Researcher: The target is acyl carrier protein from Thermomonas: MQTTDIFEALSALVVERYGTPATPLEPGTRQSDLAIDSILMLDLLMDIEDRFGFRFRSMELPRDPALSDLVALIESSLAAARPGH

The starting antibody Fv, numbered sequentially along its heavy (H:) and light (L:) chains, is: VH: EVQLQQSGPELVKPGASVKMSCKASGYTFTSYSINWVKQSHGKSLEWIGRIRPRDGKTFYNQKFKGKATLTVDKSSRTAHMELRSLTSADSALYFCVRGFTEGEWGTTYWGQGTTVTVSS VL: DILLTQSPAILSVSPGERVSFSCRASQSVVFLLHWYQQRTNGSPRLVIKYASTLDSGIPSRFSGSGSGTDFTLSINSVESEDIADYYCQQTFSRSGTFGGGTKLEIK

Predicted structure:
């Protein structure tokens, strides 16, 4: 799976939860642009875990993260080197 | 090893309720959601809902709102599903399922199923 | 709701033949589509996750492909132990819907 696939899935989830934004979502779209507070952000991250089938090893994000920051976190978590045993 | 052990078969009358259990072992119970799936007579699979044990938050398939109630008991590492106002349409095999959580490395874990038979 | 349409309903093939199972989504699920095998009297078993990732312990004759709305599960040389029902599931939406299944029969 590619980084652009992860962004597409994340963007669709954001639209599902918070509605269609006035401008199209971009990798640079930030949490503040979406008017998502810290409580809503935590709930979003947990929903991502259930849908994508992984657990975040760390939920460390920069202040006011962009969608690209979430994509990077998802990508690293999906590819984490842990044997299936 | 991850295991989900479900309660035994239920024979119940129409209009009654039934509560079945799913006991988890071999992993940290609060770290994984438990999903419930209905299988009617060995045919289609229908997702009923899921419950997050950490805080008890539930998500339901709209078709099953008012029919199914999902709960967890963290101390016994057990998830429960109650089905109410039973009809013959509720006769089915019901699975509890823990989804994969290790991305490309993980797998799903299914209970053995609980058969519910609603006899008129 | 995202509808998953599996076709055909029944595949009947001889041992050693290649077989393909189709799953089509009513809207894009990107890569969040998974395949399960269920043998008679058994619980479903994960075969393919994320459209194309083979689950651990599944024979290499199984493969998955596709993205978006059209997905395929393939067995390149069918064996008798592959007699089962096969289901696709999407986890893109909150509801996590399943397809109606395809039954594989041999001989």
């Amino acid at each position: 799976m590619q980084t652009t696939d992860i962004f597409e899935a994340l963007s669709a989830l954001v639209v599902e939860r918070y509605g269609t934004p006035a401008t199209p979502l971009e990798p640079g779209t930030r949490q503040s642009d979406l008017a998502i507070d810290s409580i809503l952000m935590l709930d979003l991250l947990m929903d991502i875990e259930d849908r994508f089938g992984f657990r975040f090893r760390s939920m460390e994000l920069p202040r006011d993260p962009a969608l690209s920051d979430l994509v990077a976190l998802i990508e690293s978590s999906l590819a984490a080197a842990r044997p299936g045993h | 090893e991850v295991q989900l052990q479900q309660s035994g078969p239920e024979l119940v009358k129409p209009g009654a309720s039934v509560k079945m259990s799913c006991k988890a072992s071999g992993y940290t119970f609060t770290s994984y959601s438990i999903n419930w799936v209905k299988q009617s007579h060995g045919k289609s699979l229908e997702w009923i809902g899921r419950i997050r044990p950490r805080d008890g938050k539930t998500f339901y398939n709209q078709k099953f709102k008012g029919k199914a109630t999902l709960t967890v008991d963290k101390s016994s590492r057990t998830a429960h599903m109650e089905l109410r106002s039973l009809t013959s349409a509720d006769s089915a095999l019901y699975f509890c399922v823990r989804g994969f959580t290790e991305g490309e490395w993980g797998t799903t874990y299914w209970g053995q199923g609980t058969t519910v038979t609603v006899s008129s | 709701d995202i509808l998953l349409t599996q076709s055909p309903a029944i595949l009947s093939v001889s041992p050693g033949e290649r077989v393909s199972f189709s799953c089509r989504a009513s809207q894009s699920v990107v890569f969040l589509l998974h395949w399960y095998q269920q043998r008679t009297n058994g619980s479903p078993r994960l075969v393919i996750k994320y459209a194309s990732t083979l689950d651990s312990g599944i024979p290499s004759r199984f493969s998955g492909s596709g993205s978006g709305t059209d997905f395929t599960l393939s067995i390149n040389s069918v064996e008798s132990e592959d007699i089962a029902d096969y289901y696709c599931q999407q986890t893109f939406s909150r509801s996590g819907t399943f397809g109606g299944g395809t039954k594989l029969e041999i001989k």

Modeller: All structures and binding outcomes here are computed predictions, not measurements.

Researcher: What does H:R50P do?

Modeller: Predicted binding is greatly reduced. In the starting design, H:R50 in CDR-H2 forms salt bridges with the target's helical residues D47 and D50. Proline has no charge to offer them and constrains the backbone, and either could matter. The variant has no reliable bound structure.

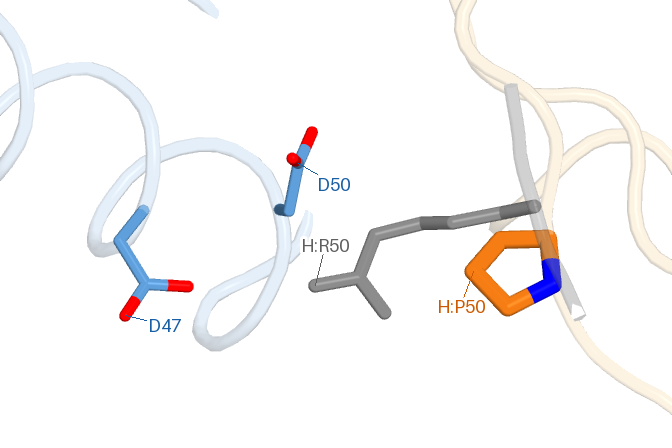
H:R50P beside target D47 and D50, with the old side chain gray, the new one orange and target residues blue. Here and below, any dashes link polar atoms that lie close in one sampled model; some don't hold up in repeat predictions, and the text doesn't count them.

Researcher: And H:R52K, in the same loop?

Modeller: It sharply reduces predicted binding, leaving the docking uncertain. H:R52 pairs with target D43 and lies against M46. Lysine keeps the charge, so I infer that arginine's reach or its flat, hydrogen-bonding tip matters too.

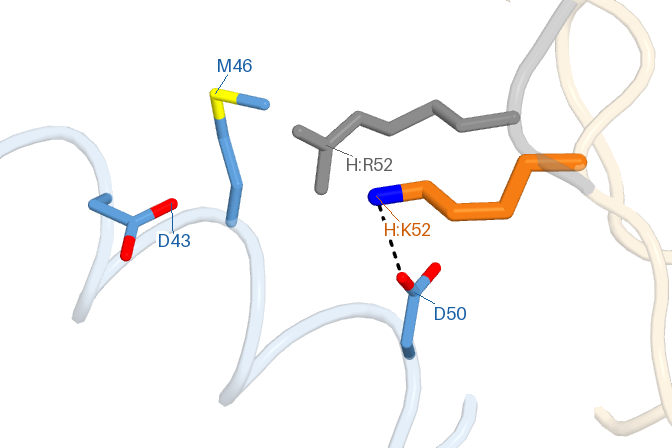
H:R52K with target D43, M46 and D50.

Researcher: What about H:R50T/H:T101I?

Modeller: Again, predicted binding is much reduced, with no dependable placement. Threonine cannot reproduce the salt bridges of H:R50. H:T101 in CDR-H3 rests on target F54 and R55 and bonds backbone to backbone with R55. Isoleucine could keep such a bond in principle, but its effect cannot be separated from its partner's.

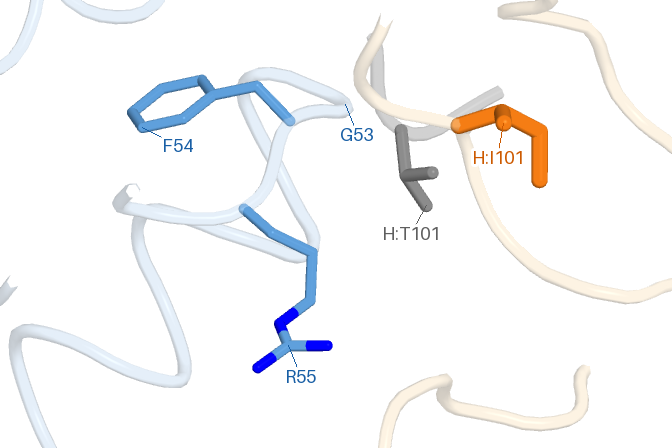
H:T101I with target G53, F54 and R55.

Researcher: How does L:R94Y fare?

Modeller: Its predicted binding is heavily reduced. L:R94 in CDR-L3 has mixed surroundings: it forms a salt bridge with target D47 but sits near the like charges of R17 and R51. Tyrosine removes both attraction and repulsion, and its rigid ring may fit poorly. Without a trustworthy complex, that remains a guess.

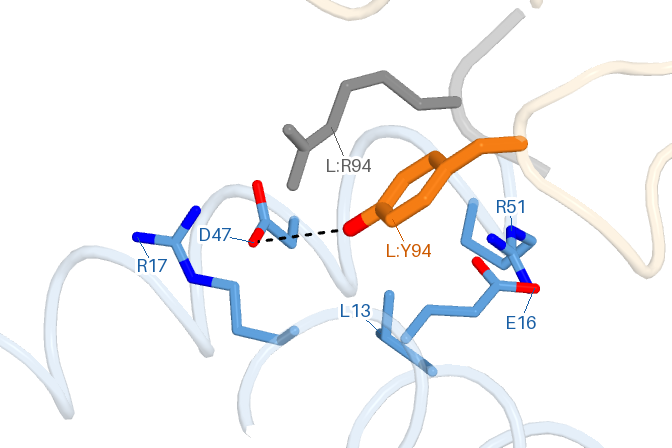
L:R94Y among target E16, R17, D47 and R51.

Researcher: Suppose we make H:G103R/L:L32D.

Modeller: Predicted binding is far reduced, and no clear binding arrangement emerges. H:G103 in CDR-H3 makes a backbone hydrogen bond with target G53, a close approach that may leave little room for arginine. L:L32 in CDR-L1 touches target F52, where aspartate would put a charge against a hydrophobic ring. Either could be responsible.

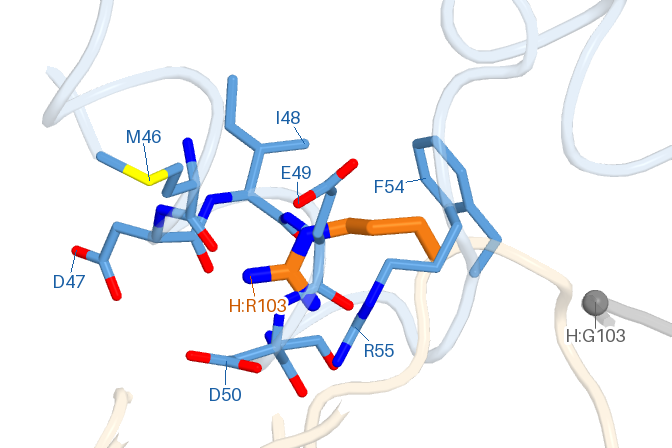
H:G103R laid onto the earlier design's pose, near target D50, R51, F54 and R55.

Researcher: And H:F100Y/L:L32K?

Modeller: This pair also greatly reduces predicted binding and gives no convincing complex. H:F100 in CDR-H3 lies against target G53, and tyrosine adds a hydroxyl that needs room and a partner. Both charges tried at L:32 accompany losses, which suggests a nonpolar preference, though neither appears alone.

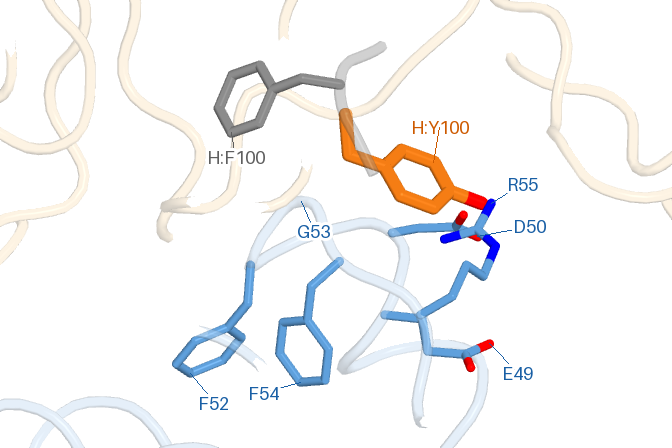
H:F100Y laid onto the earlier design's pose, near target D50, F52 and G53.

Researcher: What happens with L:Y50F?

Modeller: Predicted binding is steeply reduced. L:Y50 in CDR-L2 nestles against target M1, F52 and L78 and hydrogen-bonds to the backbone of F52 and G53. Phenylalanine lacks only the hydroxyl, yet its complex cannot be placed with confidence, so that polar anchor probably matters.

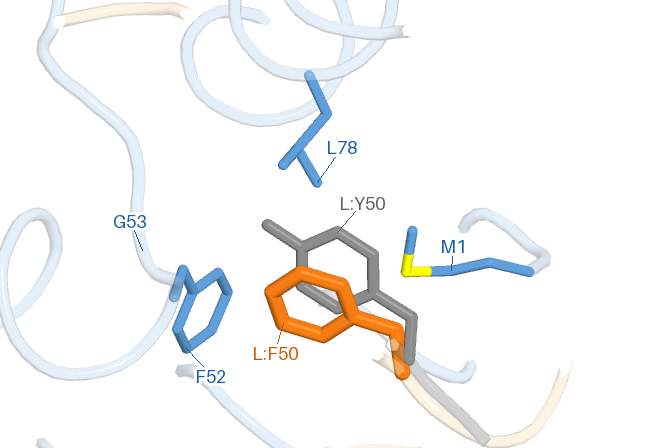
L:Y50F with target M1, F52, G53 and L78.

Researcher: What about L:F31G?

Modeller: Predicted binding is improved. L:F31 in CDR-L1 covers target M1, D5, I6 and F52, whereas glycine only grazes M1 and D5. Elsewhere, L:L32 now meets M1, and L:R94 gains a backbone hydrogen bond to E16. Contacts from H:T101 to the R55 side, L:V30 to A9 and L:Y50 to M1 loosen, specifically their packing. Perhaps removing the ring lets the antibody settle differently, but the contacts alone do not explain the gain. This becomes the best design so far.

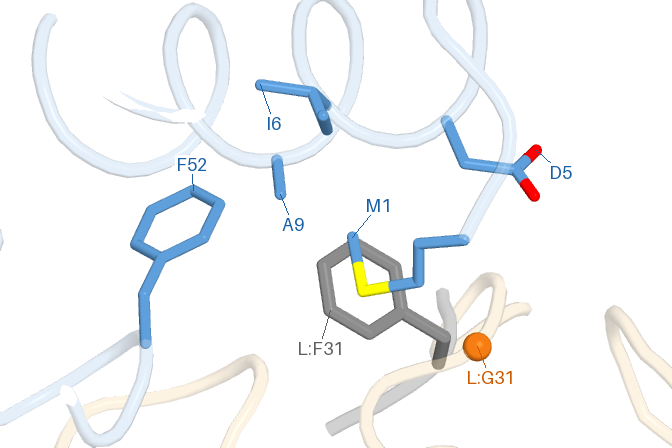
L:F31G with target M1, D5, I6, A9 and F52.

Researcher: On that background, what does H:S33N/H:R54K do?

Modeller: It reduces predicted binding severely, and the bound position is unresolved. H:S33 in CDR-H1 hydrogen-bonds to target D50, while H:R54 in CDR-H2 leans on M46. The larger asparagine may misalign that bond, or lysine may cover methionine less well. The variant cannot tell us which.

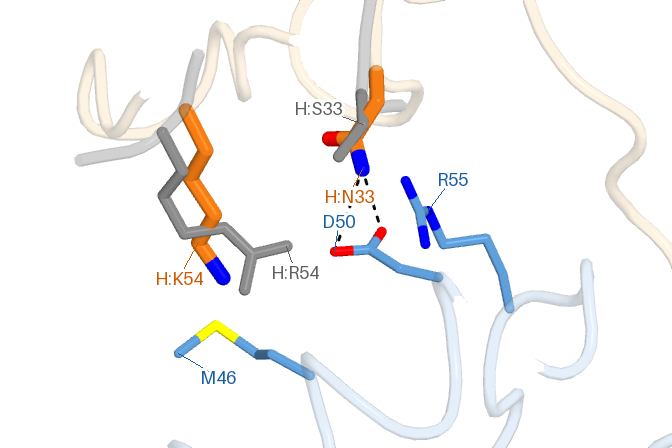
H:S33N/H:R54K with target M46, D50 and R55.

Researcher: And L:R94S?

Modeller: That replacement improves predicted binding. In the best design so far, L:R94 engages target E16 through packing, a salt bridge and a backbone hydrogen bond, but remains close to positive R51. Serine hydrogen-bonds to E16 without that repulsion, and H:R50 also loses its unfavorable proximity to R51. Since tyrosine is also neutral, small size probably helps, although tyrosine was tried on a different background. L:R94S is carried forward with L:F31G.

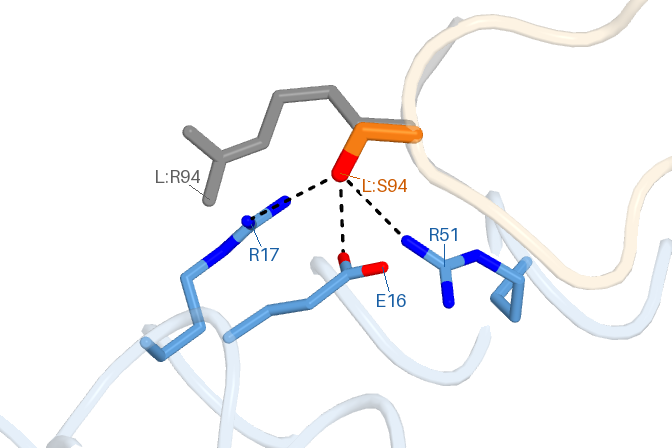
L:R94S with target E16, R17 and R51.

Researcher: How about H:R52Y/L:V30F?

Modeller: Predicted binding is reduced by a wide margin, with no credible docking. H:R52 now bridges target D43 and D47 while touching M46, and tyrosine cannot form those salt bridges. L:V30 in CDR-L1 sits against helical D5 and E8, where phenylalanine might be too bulky. The lysine result makes H:52 a suspect without clearing L:30.

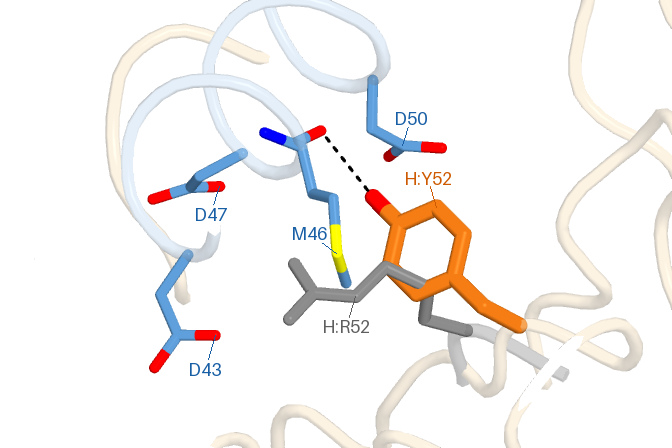
H:R52Y with target D43, M46, D47 and D50.

Researcher: What comes of H:S31L/L:Y50E?

Modeller: A large reduction in predicted binding. H:S31 in CDR-H1 only brushes target R55, and leucine there gains a backbone hydrogen bond to it. Glutamate at L:50 finds a salt bridge with R82 but gives up tyrosine's bonds to F52 and G53 and its contact with L78. CDR-H3 also loses the backbone bonds from H:T101 to R55 and H:G103 to G53, and H:W105 leaves A81. The new contacts apparently cannot compensate.

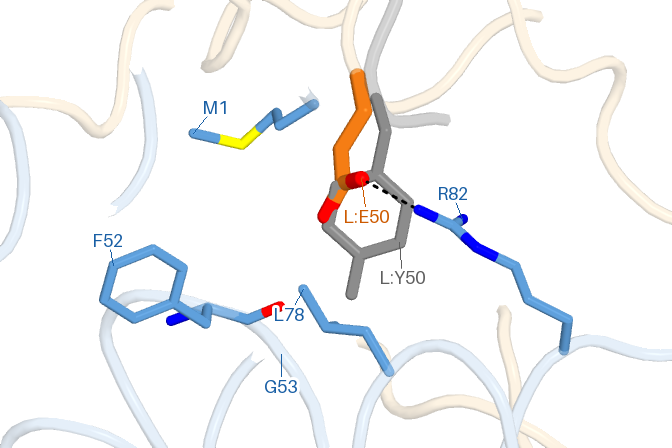
L:Y50E with target F52, G53, L78 and R82.

Researcher: And H:E102D/L:Y50S?

Modeller: Here too, predicted binding is strongly reduced. H:E102 in CDR-H3 has a backbone bond to target G53 and a salt bridge with R82, while the shorter aspartate merely skims G53 and R55. Serine at L:50 makes no lasting contact. The blame cannot be divided, but the L:50 variants together suggest a need for a hydroxyl held out on a ring.

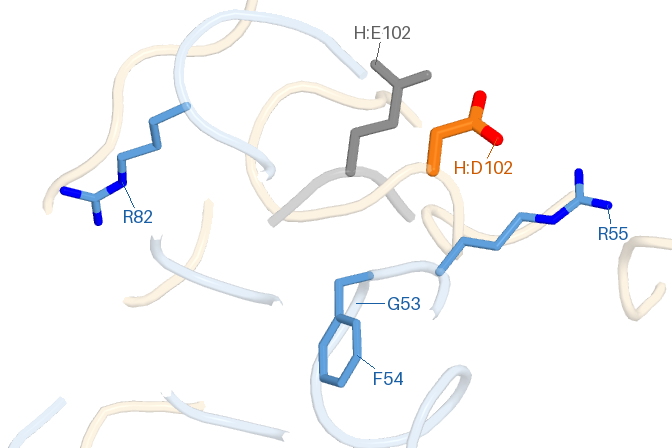
H:E102D with target G53, R55 and R82.

Researcher: What does H:R52I/H:F100L give?

Modeller: Greatly reduced predicted binding and no well-defined complex. Isoleucine cannot pair with target D43 and D47, and leucine removes the flat ring lying on G53. The loss fits a need for arginine at H:52, while H:100 has never been changed alone.

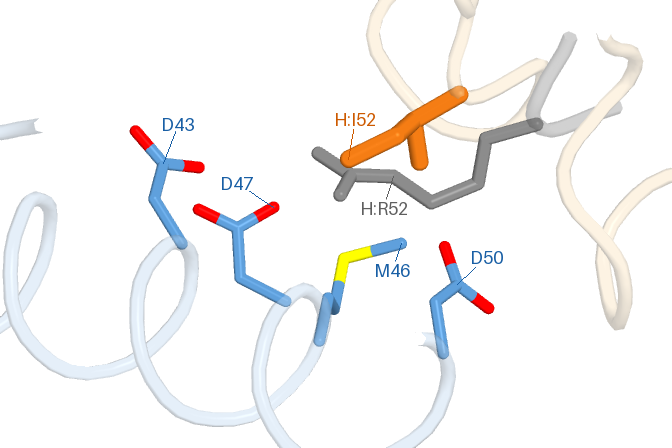
H:R52I with target D43, M46, D47 and D50.

Researcher: What about H:S31D?

Modeller: Predicted binding is essentially unchanged. Where serine makes a glancing contact with target R55, aspartate gives a backbone hydrogen bond, but no salt bridge appears despite the opposite charges. The position seems peripheral, and the best design so far keeps serine.

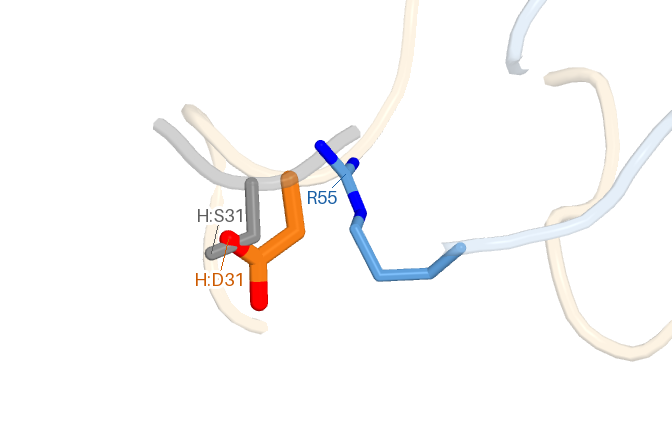
H:S31D with target R55.

Researcher: And H:G99R/H:E104Y?

Modeller: With these CDR-H3 replacements, predicted binding is improved. H:G99 has no stable target contact, and arginine only just reaches D50. H:E104 rests on target L78, whereas tyrosine covers L78 and A79, bonds backbone to backbone with L78 and hydrogen-bonds to the backbone of M1. L:Y50 also regains contact with M1. An aromatic ring plausibly suits this nonpolar patch better than a carboxylate, but neither replacement is isolated, so the gain belongs to the pair. Both are kept.

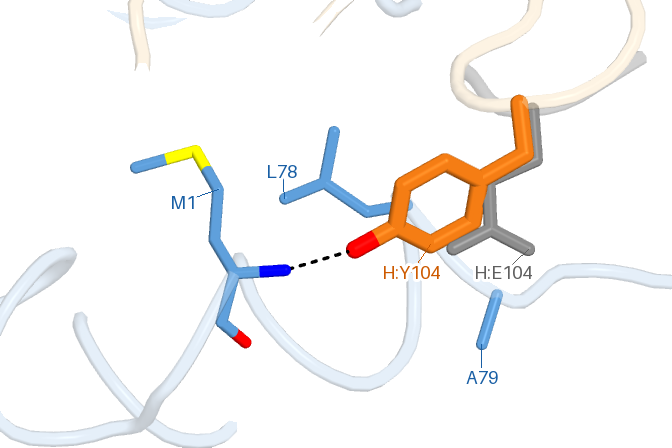
H:E104Y with target M1, L78 and A79.

Researcher: Which design is best overall?

Modeller: The one carrying H:G99R/H:E104Y/L:F31G/L:R94S. Its interface is confidently modelled, and predicted binding is greatly improved over the start. Its sequence is: VH: EVQLQQSGPELVKPGASVKMSCKASGYTFTSYSINWVKQSHGKSLEWIGRIRPRDGKTFYNQKFKGKATLTVDKSSRTAHMELRSLTSADSALYFCVRRFTEGYWGTTYWGQGTTVTVSS VL: DILLTQSPAILSVSPGERVSFSCRASQSVVGLLHWYQQRTNGSPRLVIKYASTLDSGIPSRFSGSGSGTDFTLSINSVESEDIADYYCQQTFSSSGTFGGGTKLEIK

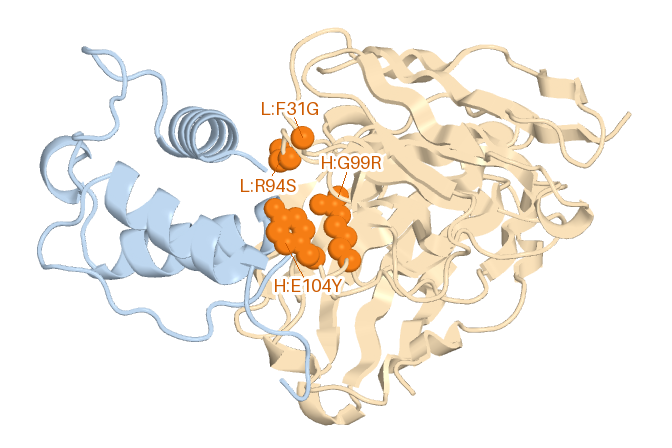
The whole final complex, with the target pale blue, the binder pale orange and side chains that differ from the start as orange spheres.

Researcher: What does this target want from a binder?

Modeller: The predictions favor positive and polar groups along the target's acidic helix: arginines at H:50 and H:52 and lysine at H:57 face D43, D47 and D50, with H:S33 also bonding to D50. Along the target's G53 to R55 loop, they favor close backbone pairing from H:T101, H:E102 and H:G103, with H:F100 alongside.

Aromatic side chains that also hydrogen-bond suit the neighboring surface. L:Y50 anchors to the F52 and G53 backbone, H:W105 lies along A80 to R82, and H:Y104, introduced with H:R99, covers L78 and A79. L:F92 rests on the helix bearing A9 and A12. Small residues are favored elsewhere on the light chain: glycine at L:31, and serine at L:94 facing E16.

The predictions argue against replacing H:R50, H:R52 or L:Y50, the last two even conservatively, and against tyrosine or a positive charge at L:94, near target R51. More tentatively, since the evidence comes from paired replacements, they discourage charge at L:32 and bulk at H:103.